Scientist: A phenylalanine on a loop stands out among the acidic side chains of this site. The target is a thioredoxin domain-containing protein from Campylobacterales: MEIVKIVCSECNTLNSSKGKSKEETVTCKQCHSELDNPFVVEADDENCMLHIKENSIAVLVDFYSTTCGPCMAMYEDYEDAALGFGSTVRFLKINADKHQKAAKEYGVGALPTIIAFKEGEEVGRISRQLSQVELTLWAQDLETL

The starting design is an 82-residue minibinder: MSSALRERELIQQILKVMRRNGISKRQMRRFYRLYLRYQRGQYRPGDIEELIREVFAAQGVRPEKIRRIVRQVRRVLARAAA

Modelled complex:
């Protein structure tokens, strides 16, 4: 096999690849944006769950609040860690005050909580501020699943 | 060490240089789009330094800031070549 499913970061359209042609699977079939995205996606409840469930690549989700000091202190490290994983790990963040369904669905209480998913299944979580190095190492581990 | 691992670390460091020098996410996204085309052989600047100069000049980034970014990226490239 090696059909890879990628949710477009711009329009949330589900795209698939055949693993043989880079041109046919490098841009979204609907909006033509690049599917390889090294930038953190700000999610709402709907597209957070869509990214978690439908992406073939691993998904990291940072549950945060703007009134959470450690969450805001982690902002740059999370953005920087994502920069190396544009085709292999989807980095999301979601404001748990604005979007409460995902936090409730996954039992998020403490902030920040970062949860790793692979093909819809939770494979790890850490409920504290992480450094860029810690996030990078975790994303590297996720690439091996 | 595989070239794919080296390339990933390289682009991460280059984008980090850009972010730390005040390049916006929108500007970095435009650079990254052309970088992907360059990587696929679909865009032909002479090298990545020229790509940086072209992309950010077209987006109105001040020449002094572009020179600073290129200088820092040159150091990243030198480390990767060693």
């Amino acid at each position: 096999m090696e059909i890879v499913k990628i949710v477009c970061s711009e329009c949330n359209t589900l795209n698939s690849s055949k693993g043989k042609s880079k041109e046919e699977t490098v841009t979204c079939k609907q909006c033509h944006s690049e599917l390889d995205n090294p930038f953190v996606v700000e999610a709402d409840d709907e597209n957070c769950m869509l990214h978690i469930k439908e992406n073939s690549i691993a998904v990291l989700v940072d549950f945060y609040s703007t009134t959470c000091g450690p969450c805001m202190a982690m902002y740059e490290d999370y953005e920087d860690a994502a920069l190396g994983f544009g085709s292999t790990v989807r980095f999301l963040k979601i404001n748990a005050d604005k979007h409460q369904k995902a936090a409730k669905e996954y039992g998020v209480g403490a902030l920040p909580t970062i949860i790793a998913f692979k093909e819809g299944e939770e494979v790890g979580r850490i409920s504290r501020q992480l450094s860029q190095v810690e996030l990078t190492l975790w994303a590297q581990d996720l690439e091996t699943l | 060490m595989s070239s794919a691992l080296r390339e990933r670390e390289l682009i991460q460091q280059i984008l980090k240089v850009m972010r730390r020098n005040g390049i916006s996410k929108r500007q970095m996204r435009r650079f990254y789009r052309l970088y992907l085309r360059y990587q696929r052989g679909q865009y032909r600047p002479g090298d990545i330094e020229e790509l940086i100069r072209e992309v950010f000049a077209a987006q109105g980034v001040r020449p002094e800031k572009i020179r600073r970014i290129v200088r820092q990226v040159r150091r990243v490239l030198a480390r990767a070549a060693a």

How do they meet?

Colleague: All the structures and outcomes here are computed predictions, not measurements. That phenylalanine, the target's Phe39, lies against the binder's second helix. The binder's first helix runs along the target from Glu76 to Phe85.

Scientist: Take the starting design as the baseline. After R8K+K16E, does the binder bind more or less avidly?

Colleague: Far less avidly, by the prediction. In the baseline, binder Arg8 forms a salt bridge with target Glu143, and binder Lys16 lies against target Asp80 and hydrogen-bonds to Gln132. The variant has no reliable placement. Glutamate near Asp80 may be repelled, but the mutations can't be judged separately.

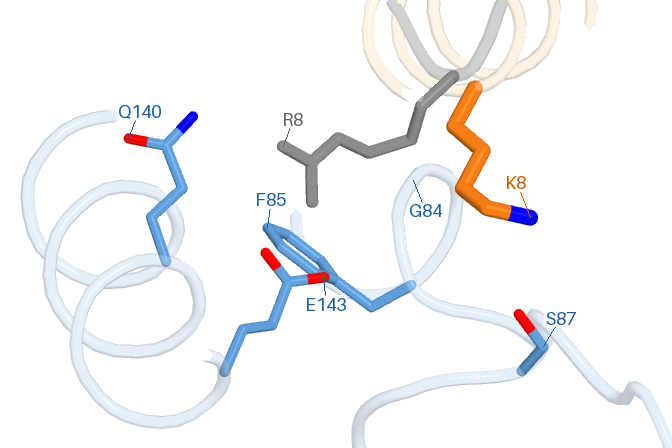
R8K overlaid on the earlier pose, with the old side chain gray, the new one orange, and target residues including Gly84, Phe85 and Glu143 blue. The close-ups each come from a single predicted structure, whose polar contacts are dashed; the discussion ignores those that don't recur across predictions.

Scientist: Can I order L15R+R29M without worrying about losing binding?

Colleague: No, binding is expected to drop sharply. Binder Leu15 rests on the target's Pro38 and Leu83, and arginine keeps only Leu83. Binder Met29 still touches target Phe39 but lacks arginine's salt bridge to Glu10. Putting a charge on a nonpolar patch is a plausible cost, though this trial doesn't isolate it.

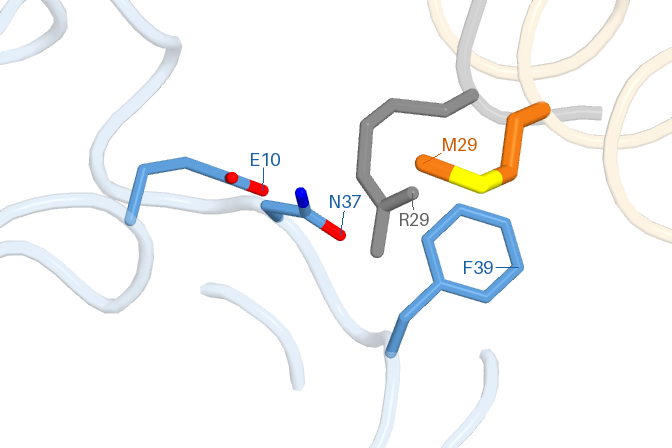
R29M beside target Glu10, Asn37 and Phe39.

Scientist: Does R8F strengthen binding?

Colleague: No, predicted binding gets much weaker, and no dependable pose emerges. Binder Arg8 lies across the target's Gly84 and Phe85 while pairing with Glu143. Phenylalanine offers a packing surface but no charge, which suggests that packing alone isn't enough here.

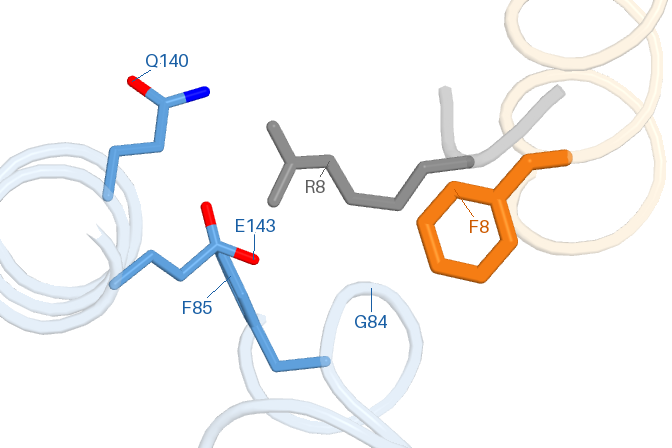
R8F with target Gly84, Phe85, Gln140 and Glu143.

Scientist: If the Y32M variant were made, would it lose its grip?

Colleague: Yes, its modelled grip loosens greatly, and its position becomes uncertain. Tyr32, on the binder's second helix, covers the target's Asp36, Pro38 and Phe39 and hydrogen-bonds to Asp36. Methionine has neither the flat ring nor the hydroxyl, so it probably fits that loop poorly.

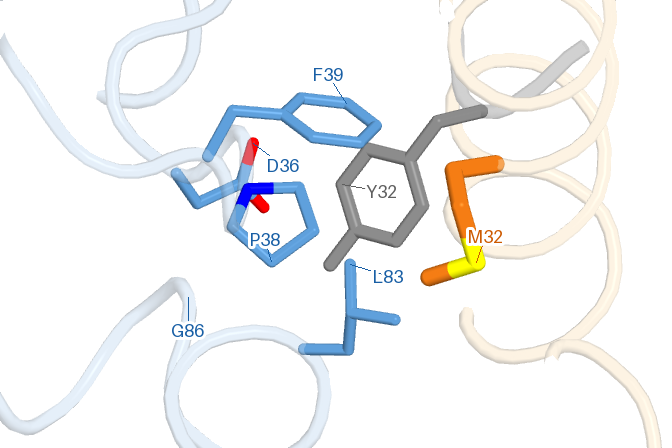
Y32M near target Asp36, Pro38 and Phe39.

Scientist: Were the binder to carry R20H+Y32K, how would it fare against the baseline?

Colleague: Far worse, the prediction says. Binder His20 hydrogen-bonds to target Asp80, which arginine only grazes. Binder Lys32 pairs with target Asp36 and still touches Pro38, but leaves Phe39. Salt bridges to the target's Glu34 and Glu79 also disappear. The new polar contacts may not make up for the ring, although either mutation could contribute.

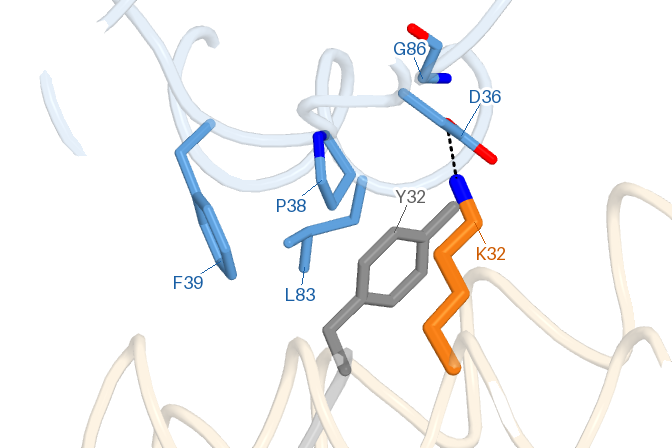
Y32K near target Asp36, Pro38 and Phe39.

Scientist: With R8K+K25L, is binding more or less avid?

Colleague: Much less avid, as modelled. Binder Lys8 keeps the salt bridge to target Glu143 and hydrogen-bonds to the Gly84 backbone. Binder Leu25 stays on target Phe39 but can't pair with Glu79 as lysine does. The pose also shifts, and binder Lys16 loses target Gln132. Keeping a positive charge at position 8 doesn't protect this combination.

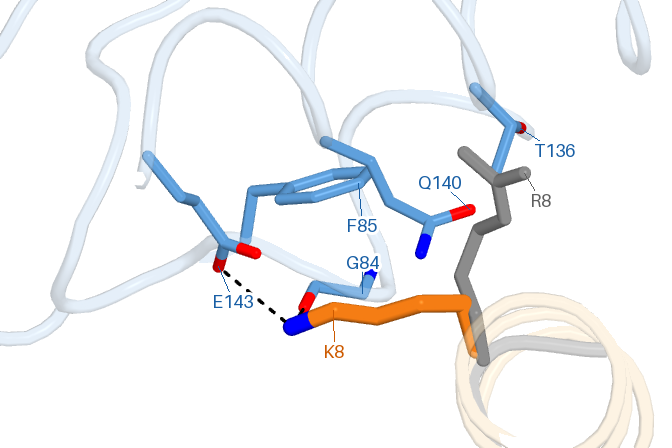
R8K with target Gly84, Phe85, Thr136 and Glu143, the old binder overlaid on the new pose.

Scientist: Could I order R8Q and count on keeping the binding?

Colleague: No, a large drop is predicted. Binder Gln8 hydrogen-bonds to the backbone of target Gly84, but loses the packing on Gly84 and Phe85 and the salt bridge to Glu143. The binder's Leu36 and Arg40 also let go of target Glu34. Together with R8F, this suggests that arginine's reach and charge matter.

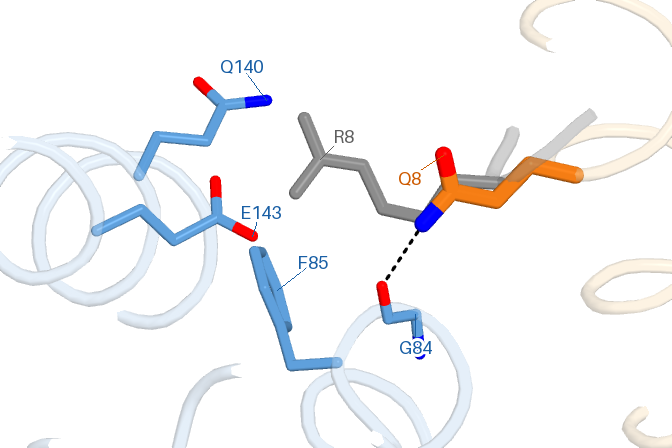
R8Q with target Gly84, Phe85, Gln140 and Glu143.

Scientist: Does K16I+R37A strengthen binding?

Colleague: Yes, predicted binding strengthens, and this becomes the baseline. Binder Ile16 still lies against target Asp80, without the hydrogen bond to Gln132. Binder position 37 has no lasting contact either way. Meanwhile, binder Gln12 gains a hydrogen bond to target Thr136, and binder Met28 reaches target Leu83. Isoleucine may seat the first helix better, and alanine generally favors helices, but neither can take the credit alone.

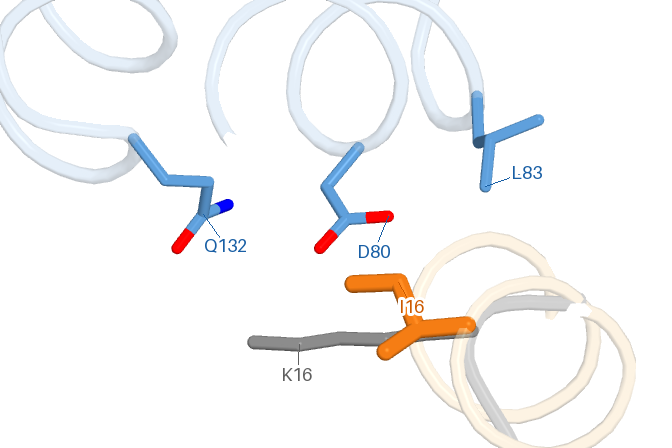
K16I beside target Asp80, Leu83 and Gln132.

Scientist: Would adding R29S loosen that baseline's grip?

Colleague: No, the computed grip stays about the same, and the mutation isn't carried forward. Like arginine, binder Ser29 hydrogen-bonds to target Asn37 and touches Phe39. The salt bridge to target Glu10 goes, as do some contacts elsewhere, so that pairing appears dispensable.

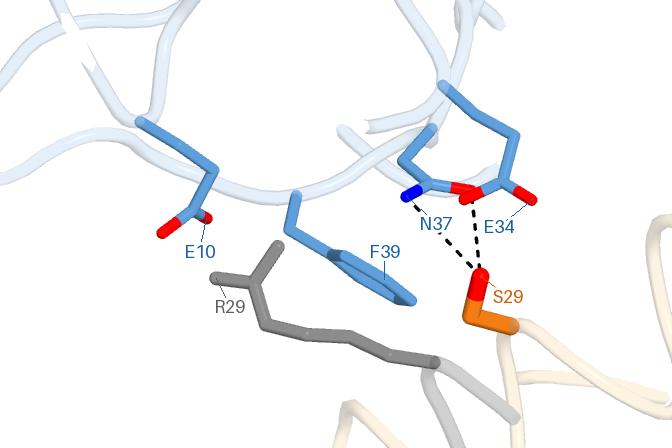
R29S with target Glu10, Glu34, Asn37 and Phe39.

Scientist: How would a binder carrying R19N+L36M compare with the baseline?

Colleague: It is expected to fare far worse. Binder Arg19 forms salt bridges with the target's Glu76 and Asp80 and rests against Glu79. Short, neutral asparagine only brushes that acidic patch. Binder Met36 also loses leucine's contacts with target Glu34 and Asp36. Both helices give something up, so the cost may be shared.

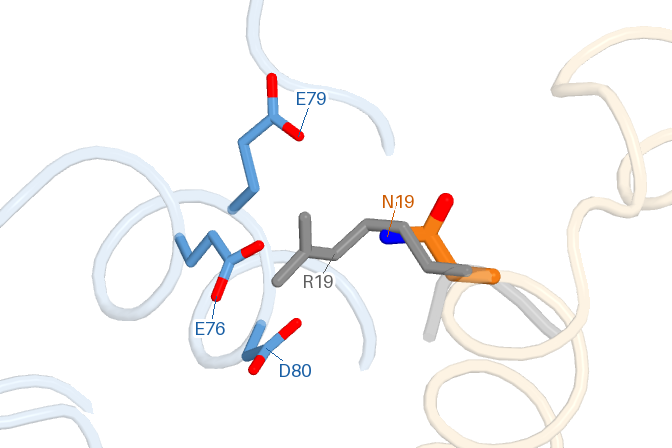
R19N facing target Glu76, Glu79 and Asp80.

Scientist: After M28I+R40A, does it bind more or less avidly?

Colleague: Less avidly, the prediction suggests. Binder Ile28 keeps target Phe39 but misses Leu83, which the longer methionine reaches. Binder Ala40 loses arginine's salt bridge to target Glu34, though binder Arg33 picks up that partner. Lost reach or lost charge could be responsible.

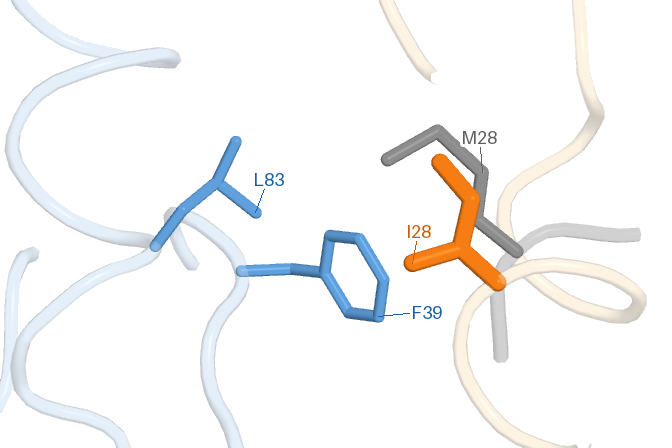
M28I beside target Phe39 and Leu83.

Scientist: Can I order Q12G without sacrificing binding?

Colleague: Yes, binding is predicted to hold steady, though the baseline keeps glutamine. Binder Gln12 hydrogen-bonds to the target's Thr136 and the backbone of Asp80 and Ala81, while glycine merely grazes Leu83 and Gly84. New contacts may compensate: binder Leu15 meets target Pro38, binder Ile16 meets target Leu83, and binder Arg20 hydrogen-bonds to target Gln132.

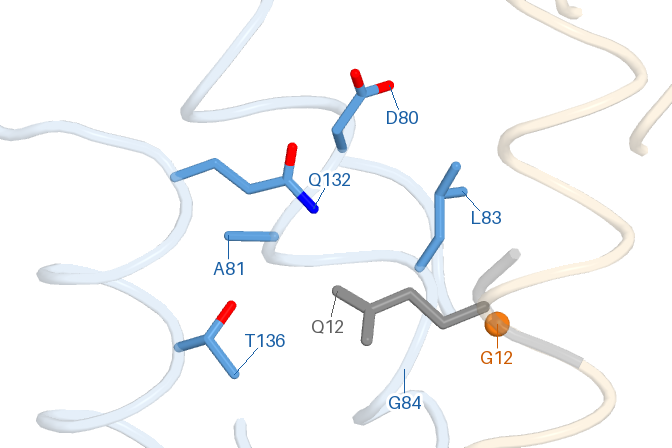
Q12G with target Asp80, Ala81, Leu83, Gly84 and Thr136.

Scientist: Does Q12V+R19K make binding stronger?

Colleague: No, computed binding is far weaker. Binder Val12 retains only the packing on target Leu83. Binder Lys19 pairs with the target's Glu76, Glu79 and Asp80, but lacks arginine's packing and its hydrogen bond to the Glu76 backbone. The binder's Arg20 and Lys25 lose their salt bridges too. Since glycine is tolerated at 12, glutamine's missing hydrogen bonds seem an insufficient explanation. Valine's branched shape or the loss of arginine's broad head group may matter more.

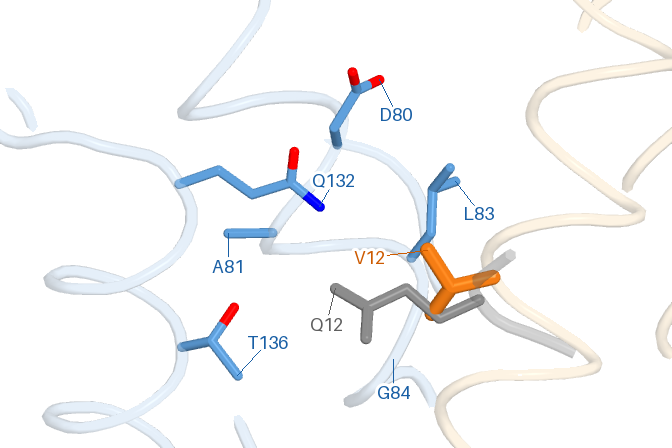
Q12V with target Asp80, Ala81, Leu83, Gly84 and Thr136.

Scientist: If R8E+R20N were made, would it lose its hold?

Colleague: Yes, its hold is expected to loosen greatly, and it has no trustworthy pose. In the baseline, binder Arg8 pairs with target Glu143, and binder Arg20 with target Asp80. Reversing one charge and removing the other probably suits this acidic surface badly.

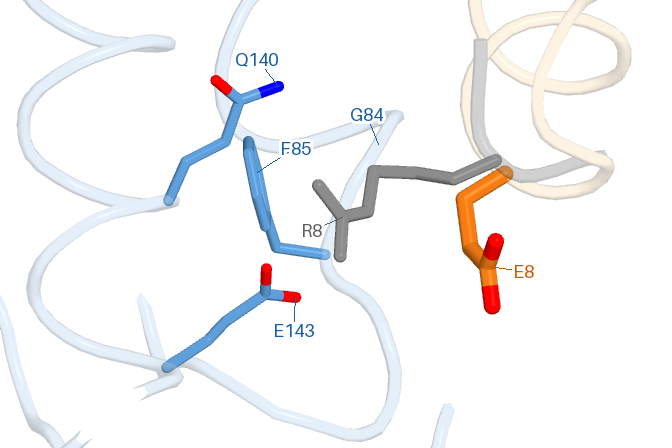
R8E with target Gly84, Phe85, Gln140 and Glu143.

Scientist: Were the binder to carry I11L, how would it fare?

Colleague: Better than the baseline, by the prediction, so the mutation is kept. Neither side chain at this first-helix position touches the target consistently. On the second helix, binder Arg29 trades target Glu10 for Glu34, and binder Arg33 pairs with target Asp36, while binder Met28 leaves target Leu83. These distant changes don't clearly explain the gain.

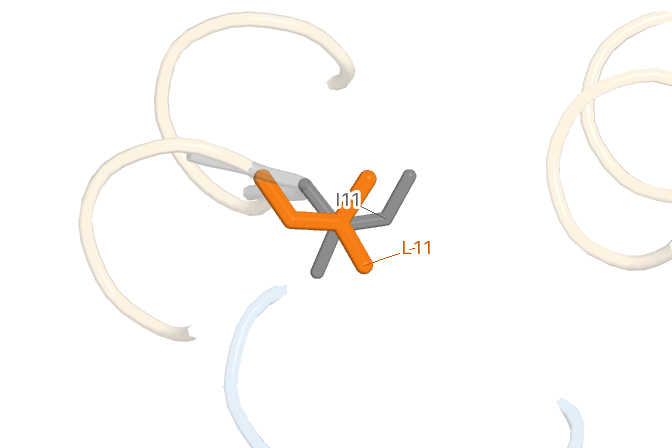
I11L, with no target residue near enough to be drawn.

Scientist: After L15I on that baseline, is binding more or less avid?

Colleague: Far less avid, as computed, with no reliable placement. Binder Leu15 sits on target Leu83. Isoleucine is similarly nonpolar but branches closer to the backbone, so shape appears to matter here as well as hydrophobicity.

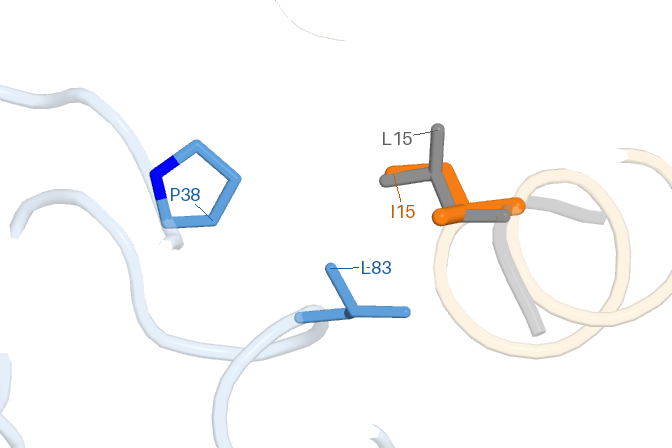
L15I beside target Pro38 and Leu83.

Scientist: Which design comes out best overall?

Colleague: The one carrying I11L+K16I+R37A, which is predicted to bind better than the start and has a confidently modelled interface: MSSALRERELLQQILIVMRRNGISKRQMRRFYRLYLAYQRGQYRPGDIEELIREVFAAQGVRPEKIRRIVRQVRRVLARAAA

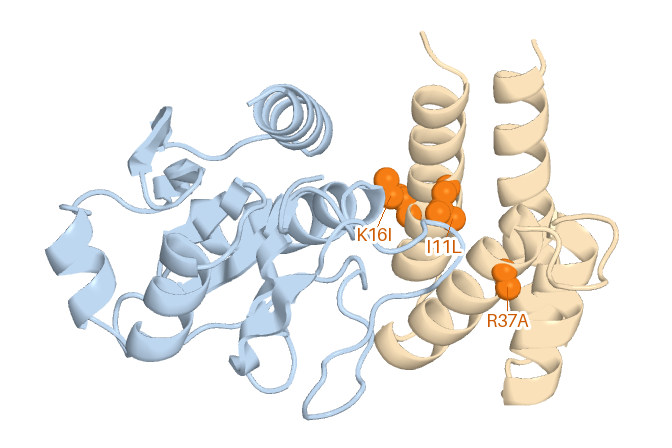
The final complex, with the target pale blue, the binder pale orange, and side chains that differ from the start as orange spheres.

Scientist: So what does this target want from a binder?

Colleague: The predictions favor positive side chains around well-fitted nonpolar contacts. Single mutations make the clearest case for three binder residues: Arg8 reaching across target Gly84 and Phe85 to Glu143, Leu15 on target Leu83, and Tyr32 against the target loop at Asp36 and Pro38.

With less certainty, because their mutations come in pairs, they favor the binder's Arg19, Arg20 and Lys25 facing the target's acids from Glu76 to Asp80, and binder Met28 on target Phe39. They also favor keeping the binder's Leu11, and Ile16 together with Ala37. Position 12 tolerates glycine and position 29 serine, each without a predicted gain.

They argue against neutral residues at binder position 8, isoleucine at 15 and removing the ring at 32, and more tentatively against placing acids opposite the target's own. Even a swap that looks conservative can carry a large predicted cost.